# Nanobody variants against a phage gp6-like head-tail connector

A phenylalanine stood out on the helical surface studied here, its aromatic ring set among leucines, a serine and several charged side chains. It belonged to the target, a phage gp6-like head-tail connector protein from Bacillaceae. The binder was a nanobody (VHH). All structures and binding outcomes described here were computed, and none was measured.

Target sequence: MGEEQLEGLRDQLKSYLHITWNEEDATLLDKVKEGIAYLDDIAGTKIDYTTDLKAKPLLMDYGRYAYNHSLELFEINFERELFKLSLREGINAYEATNTEAGS

Starting nanobody: QVQLQESGGGLVQPGGSLRLSCAASGFTGTILLSSWVRQAPGKGLEVVSDIISDNGTIYYADSVRGRFTISRDNAKNTLYLQMNSLKPEDTAVYYCAKYIKLLDGRLKFYRGPGTQVTVSS

Folding the sequences together gives this model.
Amino acid sequence: MGEEQLEGLRDQLKSYLHITWNEEDATLLDKVKEGIAYLDDIAGTKIDYTTDLKAKPLLMDYGRYAYNHSLELFEINFERELFKLSLREGINAYEATNTEAGS
Amino acid sequence: QVQLQESGGGLVQPGGSLRLSCAASGFTGTILLSSWVRQAPGKGLEVVSDIISDNGTIYYADSVRGRFTISRDNAKNTLYLQMNSLKPEDTAVYYCAKYIKLLDGRLKFYRGPGTQVTVSS
Repeated sequence: MGEEQLEGLRDQLKSYLHITWNEEDATLLDKVKEGIAYLDDIAGTKIDYTTDLKAKPLLMDYGRYAYNHSLELFEINFERELFKLSLREGINAYEATNTEAGS
Repeated sequence: QVQLQESGGGLVQPGGSLRLSCAASGFTGTILLSSWVRQAPGKGLEVVSDIISDNGTIYYADSVRGRFTISRDNAKNTLYLQMNSLKPEDTAVYYCAKYIKLLDGRLKFYRGPGTQVTVSS
């Protein structure tokens, strides 16, 4: 993802958190980048968080938990949603291999 | 490596019952969630039922609620799906899936090769 897209996601996180000041912009951007790396690893692929309607809410909630110093609870509270993200991408990889072999 | 093997599929008449089993082996880590997912011909995968290992919370898809029952036997490392009142629309390949926290903290998804269930007159 490009820097302009990352800043857009940071701004969405600010809106979600009701943050109107700019002094934390660098820290919030770092939390967005960390969340992307975390969720991409779980999914096993790079995700476009500007278009993915299932992954973007997870990224925003990752940012919320990180901002509120509660990140240790994120995996616990979103366990099923993280599973569904991994399942979706595992299915996509399997179907692509079988479709390619079948064609 | 993690290996999952489903069994218990087959051909059954509408209204019949089947019990699927999933044997798990070769994992190092903590199972967080166990799941049955299915793929009907020409369709995507549907999560049929989940069980969260830590607290035992169970999910059922609306299409199977009241007819299917997920269970586990931790001593045998086996996951079950009891399928009652089967309908032709339950025809699918059924996959066992597990979500595991590895020793290094990463979360990994695993699934088996699947077992065919066919409900037909």

Each round made one substitution in the parent sequence, meaning the best design up to that point. Residues were numbered sequentially along each chain, without an antibody numbering scheme. The model could not place the starting nanobody on the target with confidence.

## The binder's CDR2 and CDR3 loops

Round 1 made D50G in CDR2, and predicted affinity was lower. Glycine removed a carboxylate and gave the backbone more freedom. Neither version had a dependable placement on the target, so the loss could not be traced to a contact. Asp50 was retained.

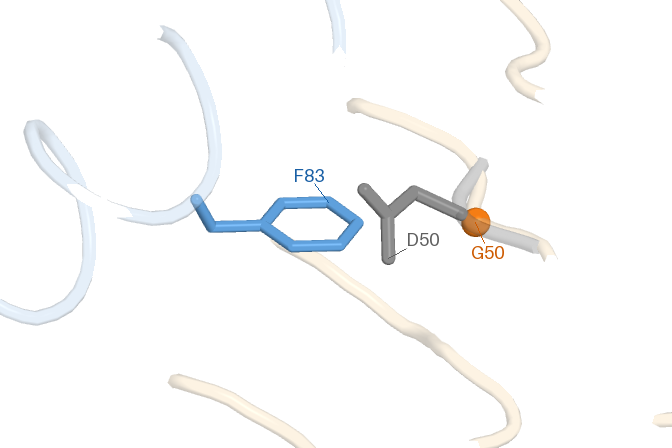
D50G near target Phe83, with the old binder laid onto the new pose, the old side chain in gray, the new residue in orange and the target in blue. These views use one predicted model apiece and draw its polar contacts as dashes; the description keeps to bonds found in a majority of the models.

Round 2 tried Y59F, also in CDR2, which was inferior by the score. The substitution kept the aromatic ring and removed only its hydroxyl, a potential hydrogen-bonding group. The complex remained too uncertain to show what that hydroxyl had contributed, and the tyrosine stayed.

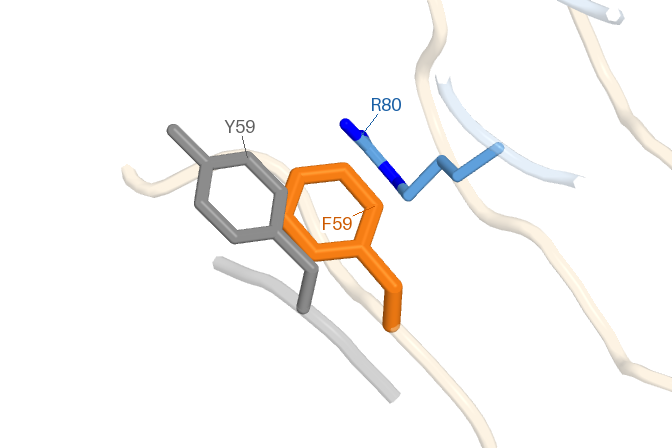
The Y59F substitution, shown with target Arg80.

In round 3, R106Y in CDR3 left the nanobody less likely to bind, by the model. A flexible, positively charged side chain had given way to a neutral ring. With no reliable binding geometry before or after, contacts offered no explanation, and the starting design remained the parent sequence.

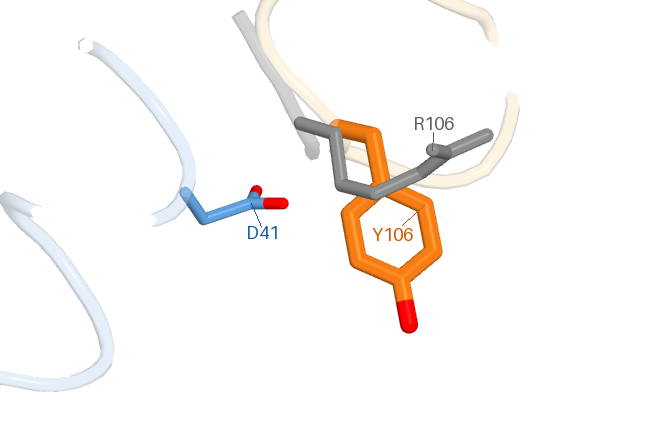
R106Y in the binder, with target Asp41.

Round 4 introduced F109L in CDR3, and predicted affinity was far higher. The model now placed the nanobody confidently, with its Leu109 resting against target Phe83, Ser86 and Leu87. Residues spaced three or four apart share one face of a helix, and these formed a largely nonpolar patch. The smaller side chain probably fitted where a rigid phenyl ring could not. F109L was carried forward.

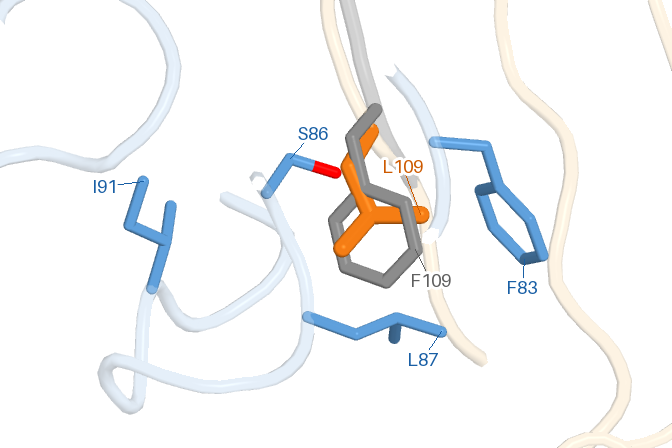
F109L with target Phe83, Ser86, Leu87 and Ile91, the old binder laid onto the new pose.

## Around target Arg80 and Phe83

Round 5 tested I58L in CDR2, which was about level with the parent sequence by the score. Binder Ile58 had only grazed target Arg80, and leucine made no consistent contact. The pose shifted, and the backbone of binder Thr57 lost its hydrogen bond to Arg80, apparently at little net cost. Ile58 was kept.

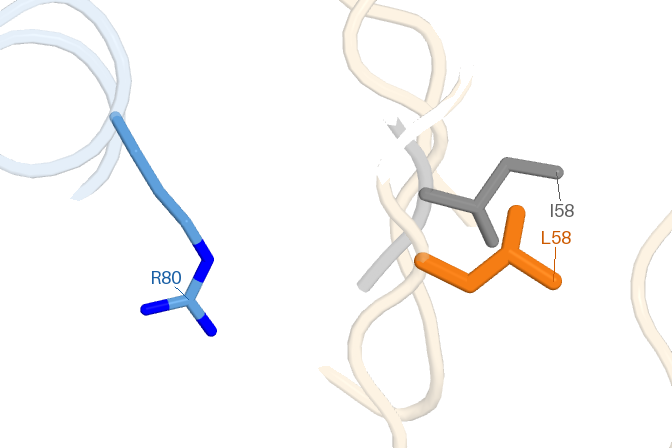
The I58L substitution beside target Arg80.

With Y99I in CDR3, round 6 produced a variant far less likely to bind, by the model. Binder Tyr99 had lain against target Leu82 and Phe83, whereas the isoleucine variant could no longer be placed reliably. Isoleucine is hydrophobic too, so shape was the likelier problem: its branch next to the backbone may have suited neither the packing nor the local conformation. The substitution was dropped.

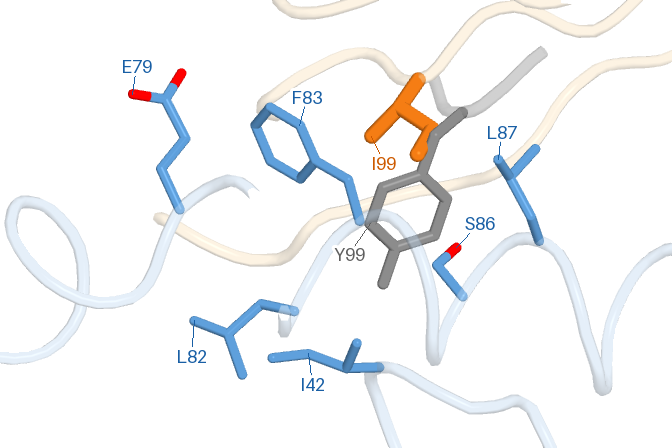
Y99I among target Ile42, Glu79, Leu82, Phe83, Ser86 and Leu87.

Round 7 made L33F in CDR1, and the result was far inferior by the score. Binder Leu33 had packed against both Arg80 and Phe83 of the target. With phenylalanine there, confidence in the complex was lost. The larger, stiffer ring plausibly crowded a space that leucine had filled comfortably, and Leu33 stayed.

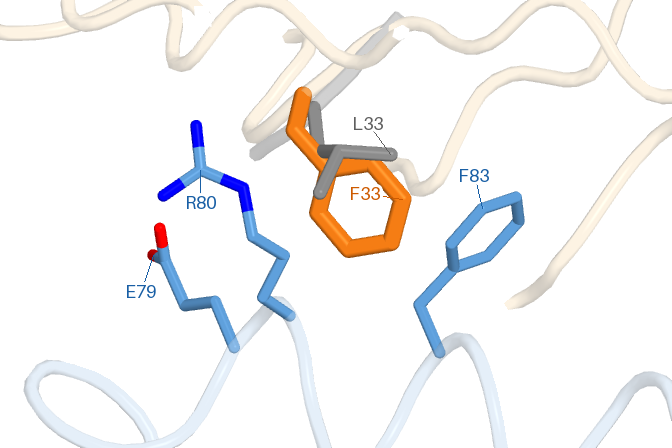
L33F laid onto the earlier design's pose, with target Glu79, Arg80 and Phe83.

Round 8 brought T57D in CDR2, and predicted affinity was higher. Binder Thr57 had held target Arg80 through a backbone hydrogen bond. Aspartate preserved that bond and added a salt bridge between its carboxylate and the arginine's guanidinium group. Engaging one target residue through both backbone and side chain was the likely source of the gain. T57D joined F109L in the parent sequence.

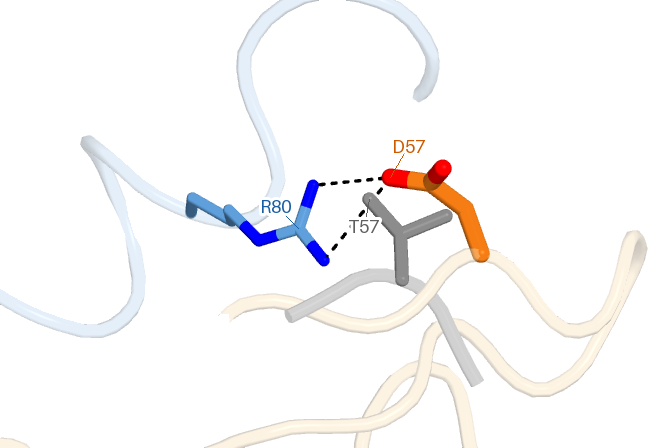
The T57D substitution and target Arg80.

## CDR3 and the target's Glu75 flank

In round 9, G105A in CDR3 left predicted affinity essentially unchanged. Binder Gly105 had brushed target Glu75, and alanine had no lasting contact with the target. The loop seemed to accept an extra methyl group without gaining anything from it, so the parent sequence kept its glycine.

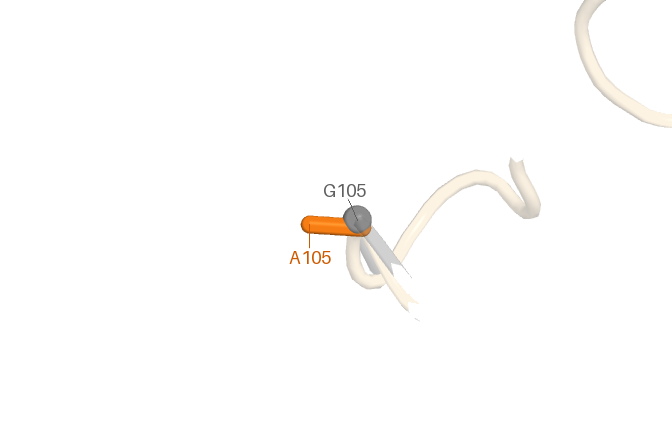
G105A in the binder, with no target residue close enough to be drawn.

Round 10 placed L107K in the same loop, and the variant was less likely to bind, by the model. Binder Leu107 had packed against target Glu75, and lysine formed a salt bridge with it instead. However, the pose moved and binder Lys101 lost its own bridge to that glutamate. The design appeared to have swapped one ion pair for another while giving up the fit of the leucine. Leu107 was retained.

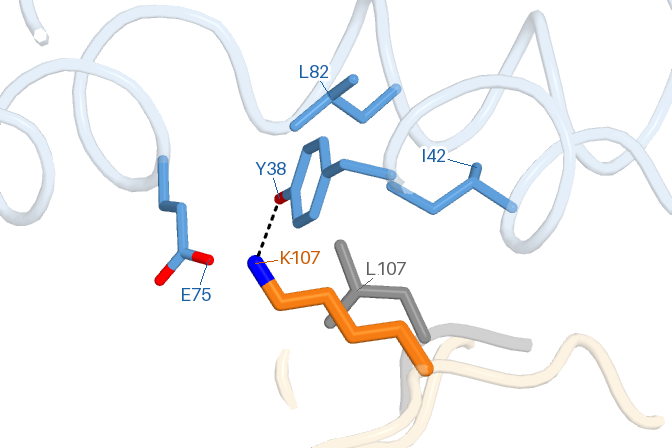
L107K with target Tyr38, Ile42, Glu75 and Leu82.

Round 11 tried Y110T at the end of CDR3, which proved inferior by the score. Neither residue touched the target consistently, so the contacts did not explain the decline. The tyrosine may have supported the loop from within the nanobody, though that remained conjecture. The parent sequence was unchanged.

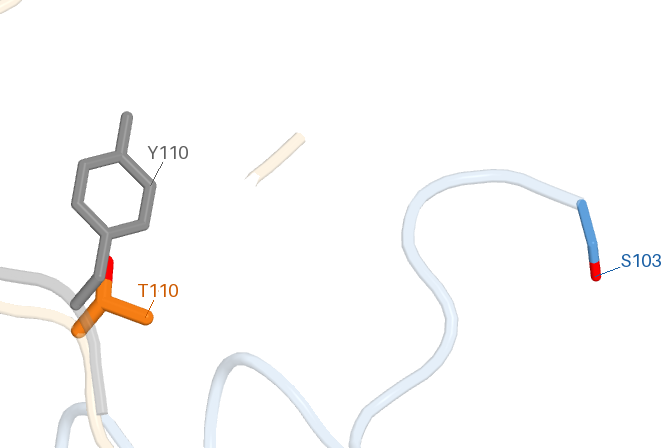
The Y110T substitution, drawn with target Ser103.

## Along the target's helical face

Round 12 made I52K in CDR2, leaving the design about as likely to bind, by the model. Lysine packed against target Arg80 as isoleucine had, but brought two positive charges together. In the shifted pose, binder Val37 reached target Phe83 and binder Arg111 reached target Tyr94. Meanwhile, binder Asp54 approached the like-charged target Glu79, and binder Leu109 left target Ser86. These gains and penalties may have cancelled, and Ile52 stayed.

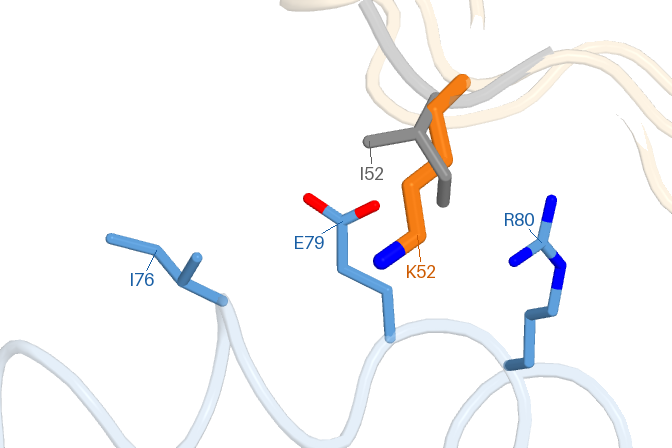
I52K alongside target Ile76, Glu79 and Arg80.

After L32A in CDR1, in round 13, predicted affinity was lower. Both leucine and alanine made only glancing contact with target Glu79, and binder Leu107 even gained packing against target Ile42. The contacts therefore did not account for the loss. Leucine might have helped to shape the binder's own loops, and it was kept.

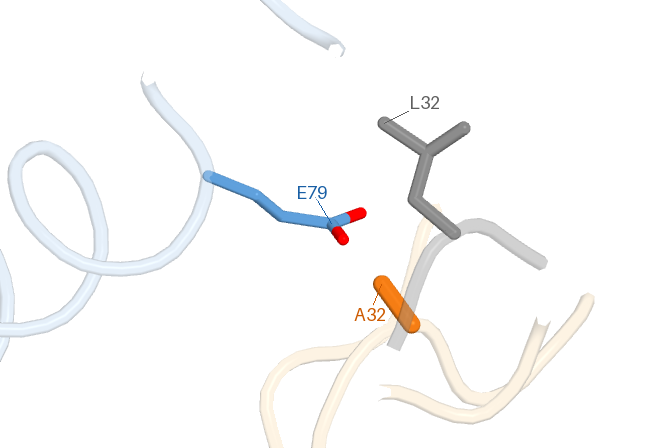
The L32A substitution near target Glu79.

Round 14 tested L107I in CDR3, and it was inferior by the score. Both isomers lay against target Glu75, so no lost partner explained the difference. Taken with the lysine variant, the result suggested that this position favored the particular shape of leucine, which branches one carbon farther from the backbone than isoleucine. The substitution was not adopted.

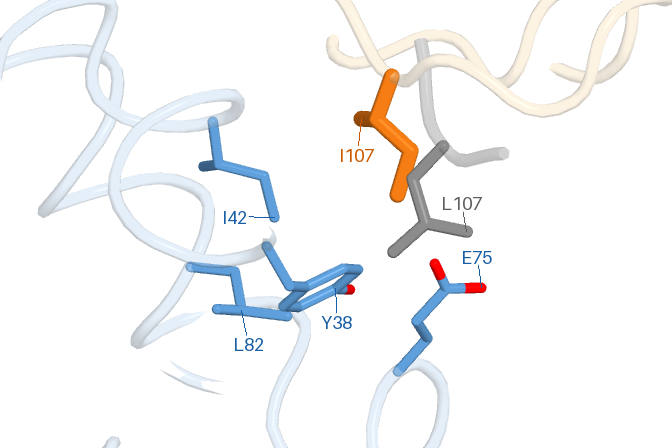
L107I surrounded by target Tyr38, Ile42, Glu75 and Leu82.

In round 15, L109T in CDR3 was superior by the score. Leucine had touched target Phe83, Ser86 and Leu87. Threonine gave up Phe83, kept the other two and added a hydrogen bond to Ser86. As the pose adjusted, binder Tyr99 gained packing against target Glu79 and binder Leu107 against target Ile42, while binder Leu33 parted from target Arg80.

With a hydroxyl and a methyl group, threonine seemed well matched to a serine beside a leucine, although the repacking elsewhere could also have contributed. Thr109 was carried forward with Asp57.

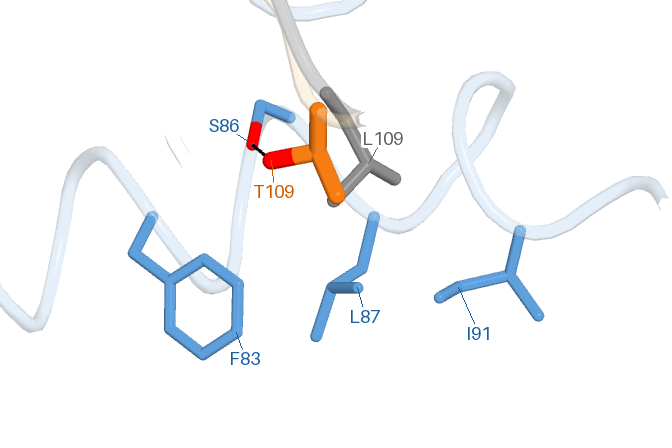
L109T with target Phe83, Ser86, Leu87 and Ile91, the old binder superposed on the new pose.

## Target Phe83 and the surrounding charges

Round 16 introduced L33D in CDR1, and predicted affinity was far lower. Binder Leu33 had rested on target Phe83, but aspartate only skimmed that ring and target Glu79. The nanobody shifted, and its Ala97 also lost contact with Phe83. A carboxylate is costly to remove from water and was probably a poor neighbor for both a phenyl ring and another acid. Leu33 remained in place.

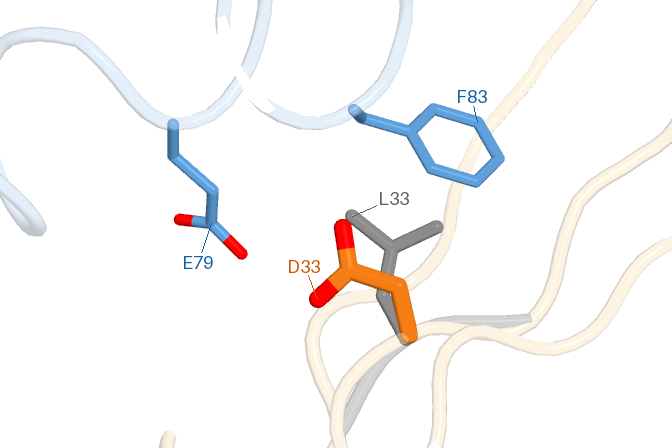
L33D near target Glu79 and Phe83, with the old binder laid onto the new pose.

Round 17 made K108R in CDR3, which roughly tied with the parent sequence by the score. Lysine had lacked a stable partner on the target. Arginine formed a salt bridge with target Asp41 and a hydrogen bond to its backbone, and binder Thr109 picked up contact with target Phe83. Competition from water and the cost of ordering a long side chain may have offset these additions. Lys108 was kept.

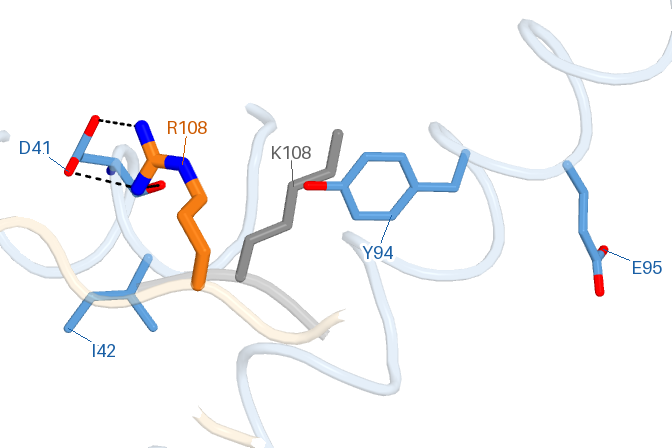
K108R with target Asp41, Ile42, Tyr94 and Glu95.

With Y99L in CDR3, round 18 gave about the same predicted affinity. Binder Tyr99 had spanned target Glu79, Leu82, Phe83 and Ser86, while leucine reached only Phe83. A shift in pose brought binder Leu33 against target Arg80, and binder Val37 and Thr109 against Phe83, which may have compensated.

An aromatic ring thus appeared dispensable here. The contrast with Y99I pointed to side-chain shape, although the two substitutions had been made in different parent sequences. Tyr99 stayed.

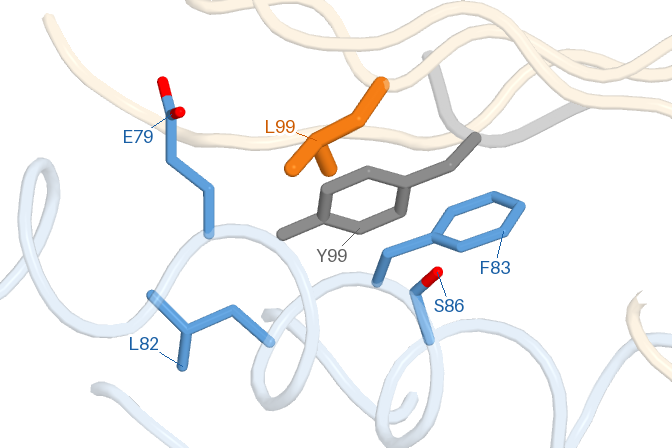
Y99L facing target Glu79, Leu82, Phe83 and Ser86.

Round 19 tried D50P in CDR2, and the nanobody was far less likely to bind, by the model. Binder Asp50 had both packed against target Arg80 and formed a salt bridge with it. The proline variant had no trustworthy placement. Proline removed the charge and, with its constrained ring and missing amide hydrogen, may also have distorted the backbone. The earlier decline with glycine was consistent with a role for the carboxylate. Asp50 was retained.

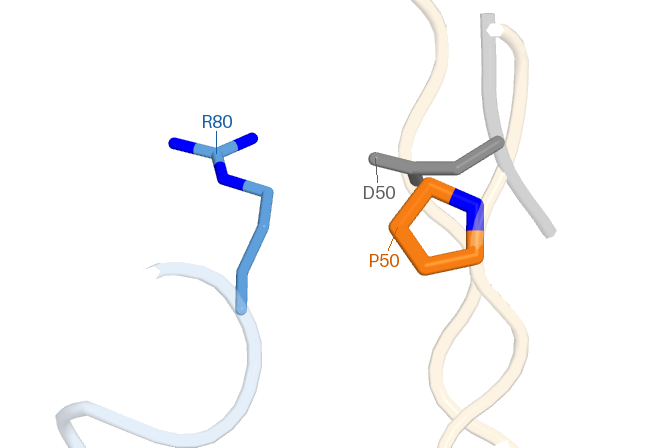
The D50P substitution, shown with target Arg80.

## The whole interface

The best design was the one from round 15. It differed from the start by T57D and F109T, the latter reached by way of leucine. Its predicted affinity was far higher than that of the starting nanobody, and its interface was modelled with confidence.

Final nanobody: QVQLQESGGGLVQPGGSLRLSCAASGFTGTILLSSWVRQAPGKGLEVVSDIISDNGDIYYADSVRGRFTISRDNAKNTLYLQMNSLKPEDTAVYYCAKYIKLLDGRLKTYRGPGTQVTVSS

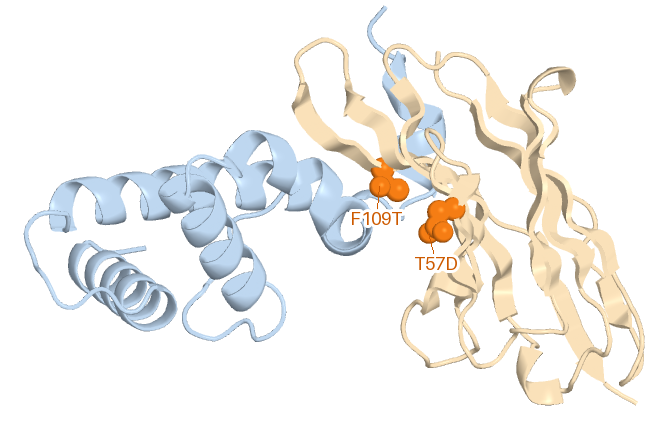
The whole final complex, with the target in pale blue, the binder in pale orange and the side chains that differ from the start as orange spheres.

The predictions favored a binder that fitted closely around target Phe83, using Leu33, Ser35, Val47, Ala97 and Tyr99. Position 33 did best with a medium-sized aliphatic side chain, while position 99 accepted tyrosine or leucine. Next to them, position 109 favored a compact residue able to hydrogen-bond to target Ser86 while touching Leu87, with threonine ahead of leucine and leucine far ahead of phenylalanine. Binder framework residues Leu45 and Arg111 extended the packing to target Ile91, although neither was varied.

At target Arg80, the model favored acidic partners at binder positions 50 and 57, with Ile52 and Tyr59 lying against the arginine. On the other flank, binder Lys101 paired with target Glu75, and leucine was the preferred residue at position 107, against target Ile42 and Glu75.

The predictions argued most strongly against phenylalanine or aspartate at binder position 33, isoleucine at 99, phenylalanine at 109 and proline at 50. They also disfavored a second lysine competing for target Glu75, and the trimming of binder Leu32 or Tyr110, even though those residues had little or no contact with the target. Extra contacts alone did not ensure higher predicted affinity. The favored design combined well-shaped packing around Phe83 with matching polar partners for Arg80 and Ser86.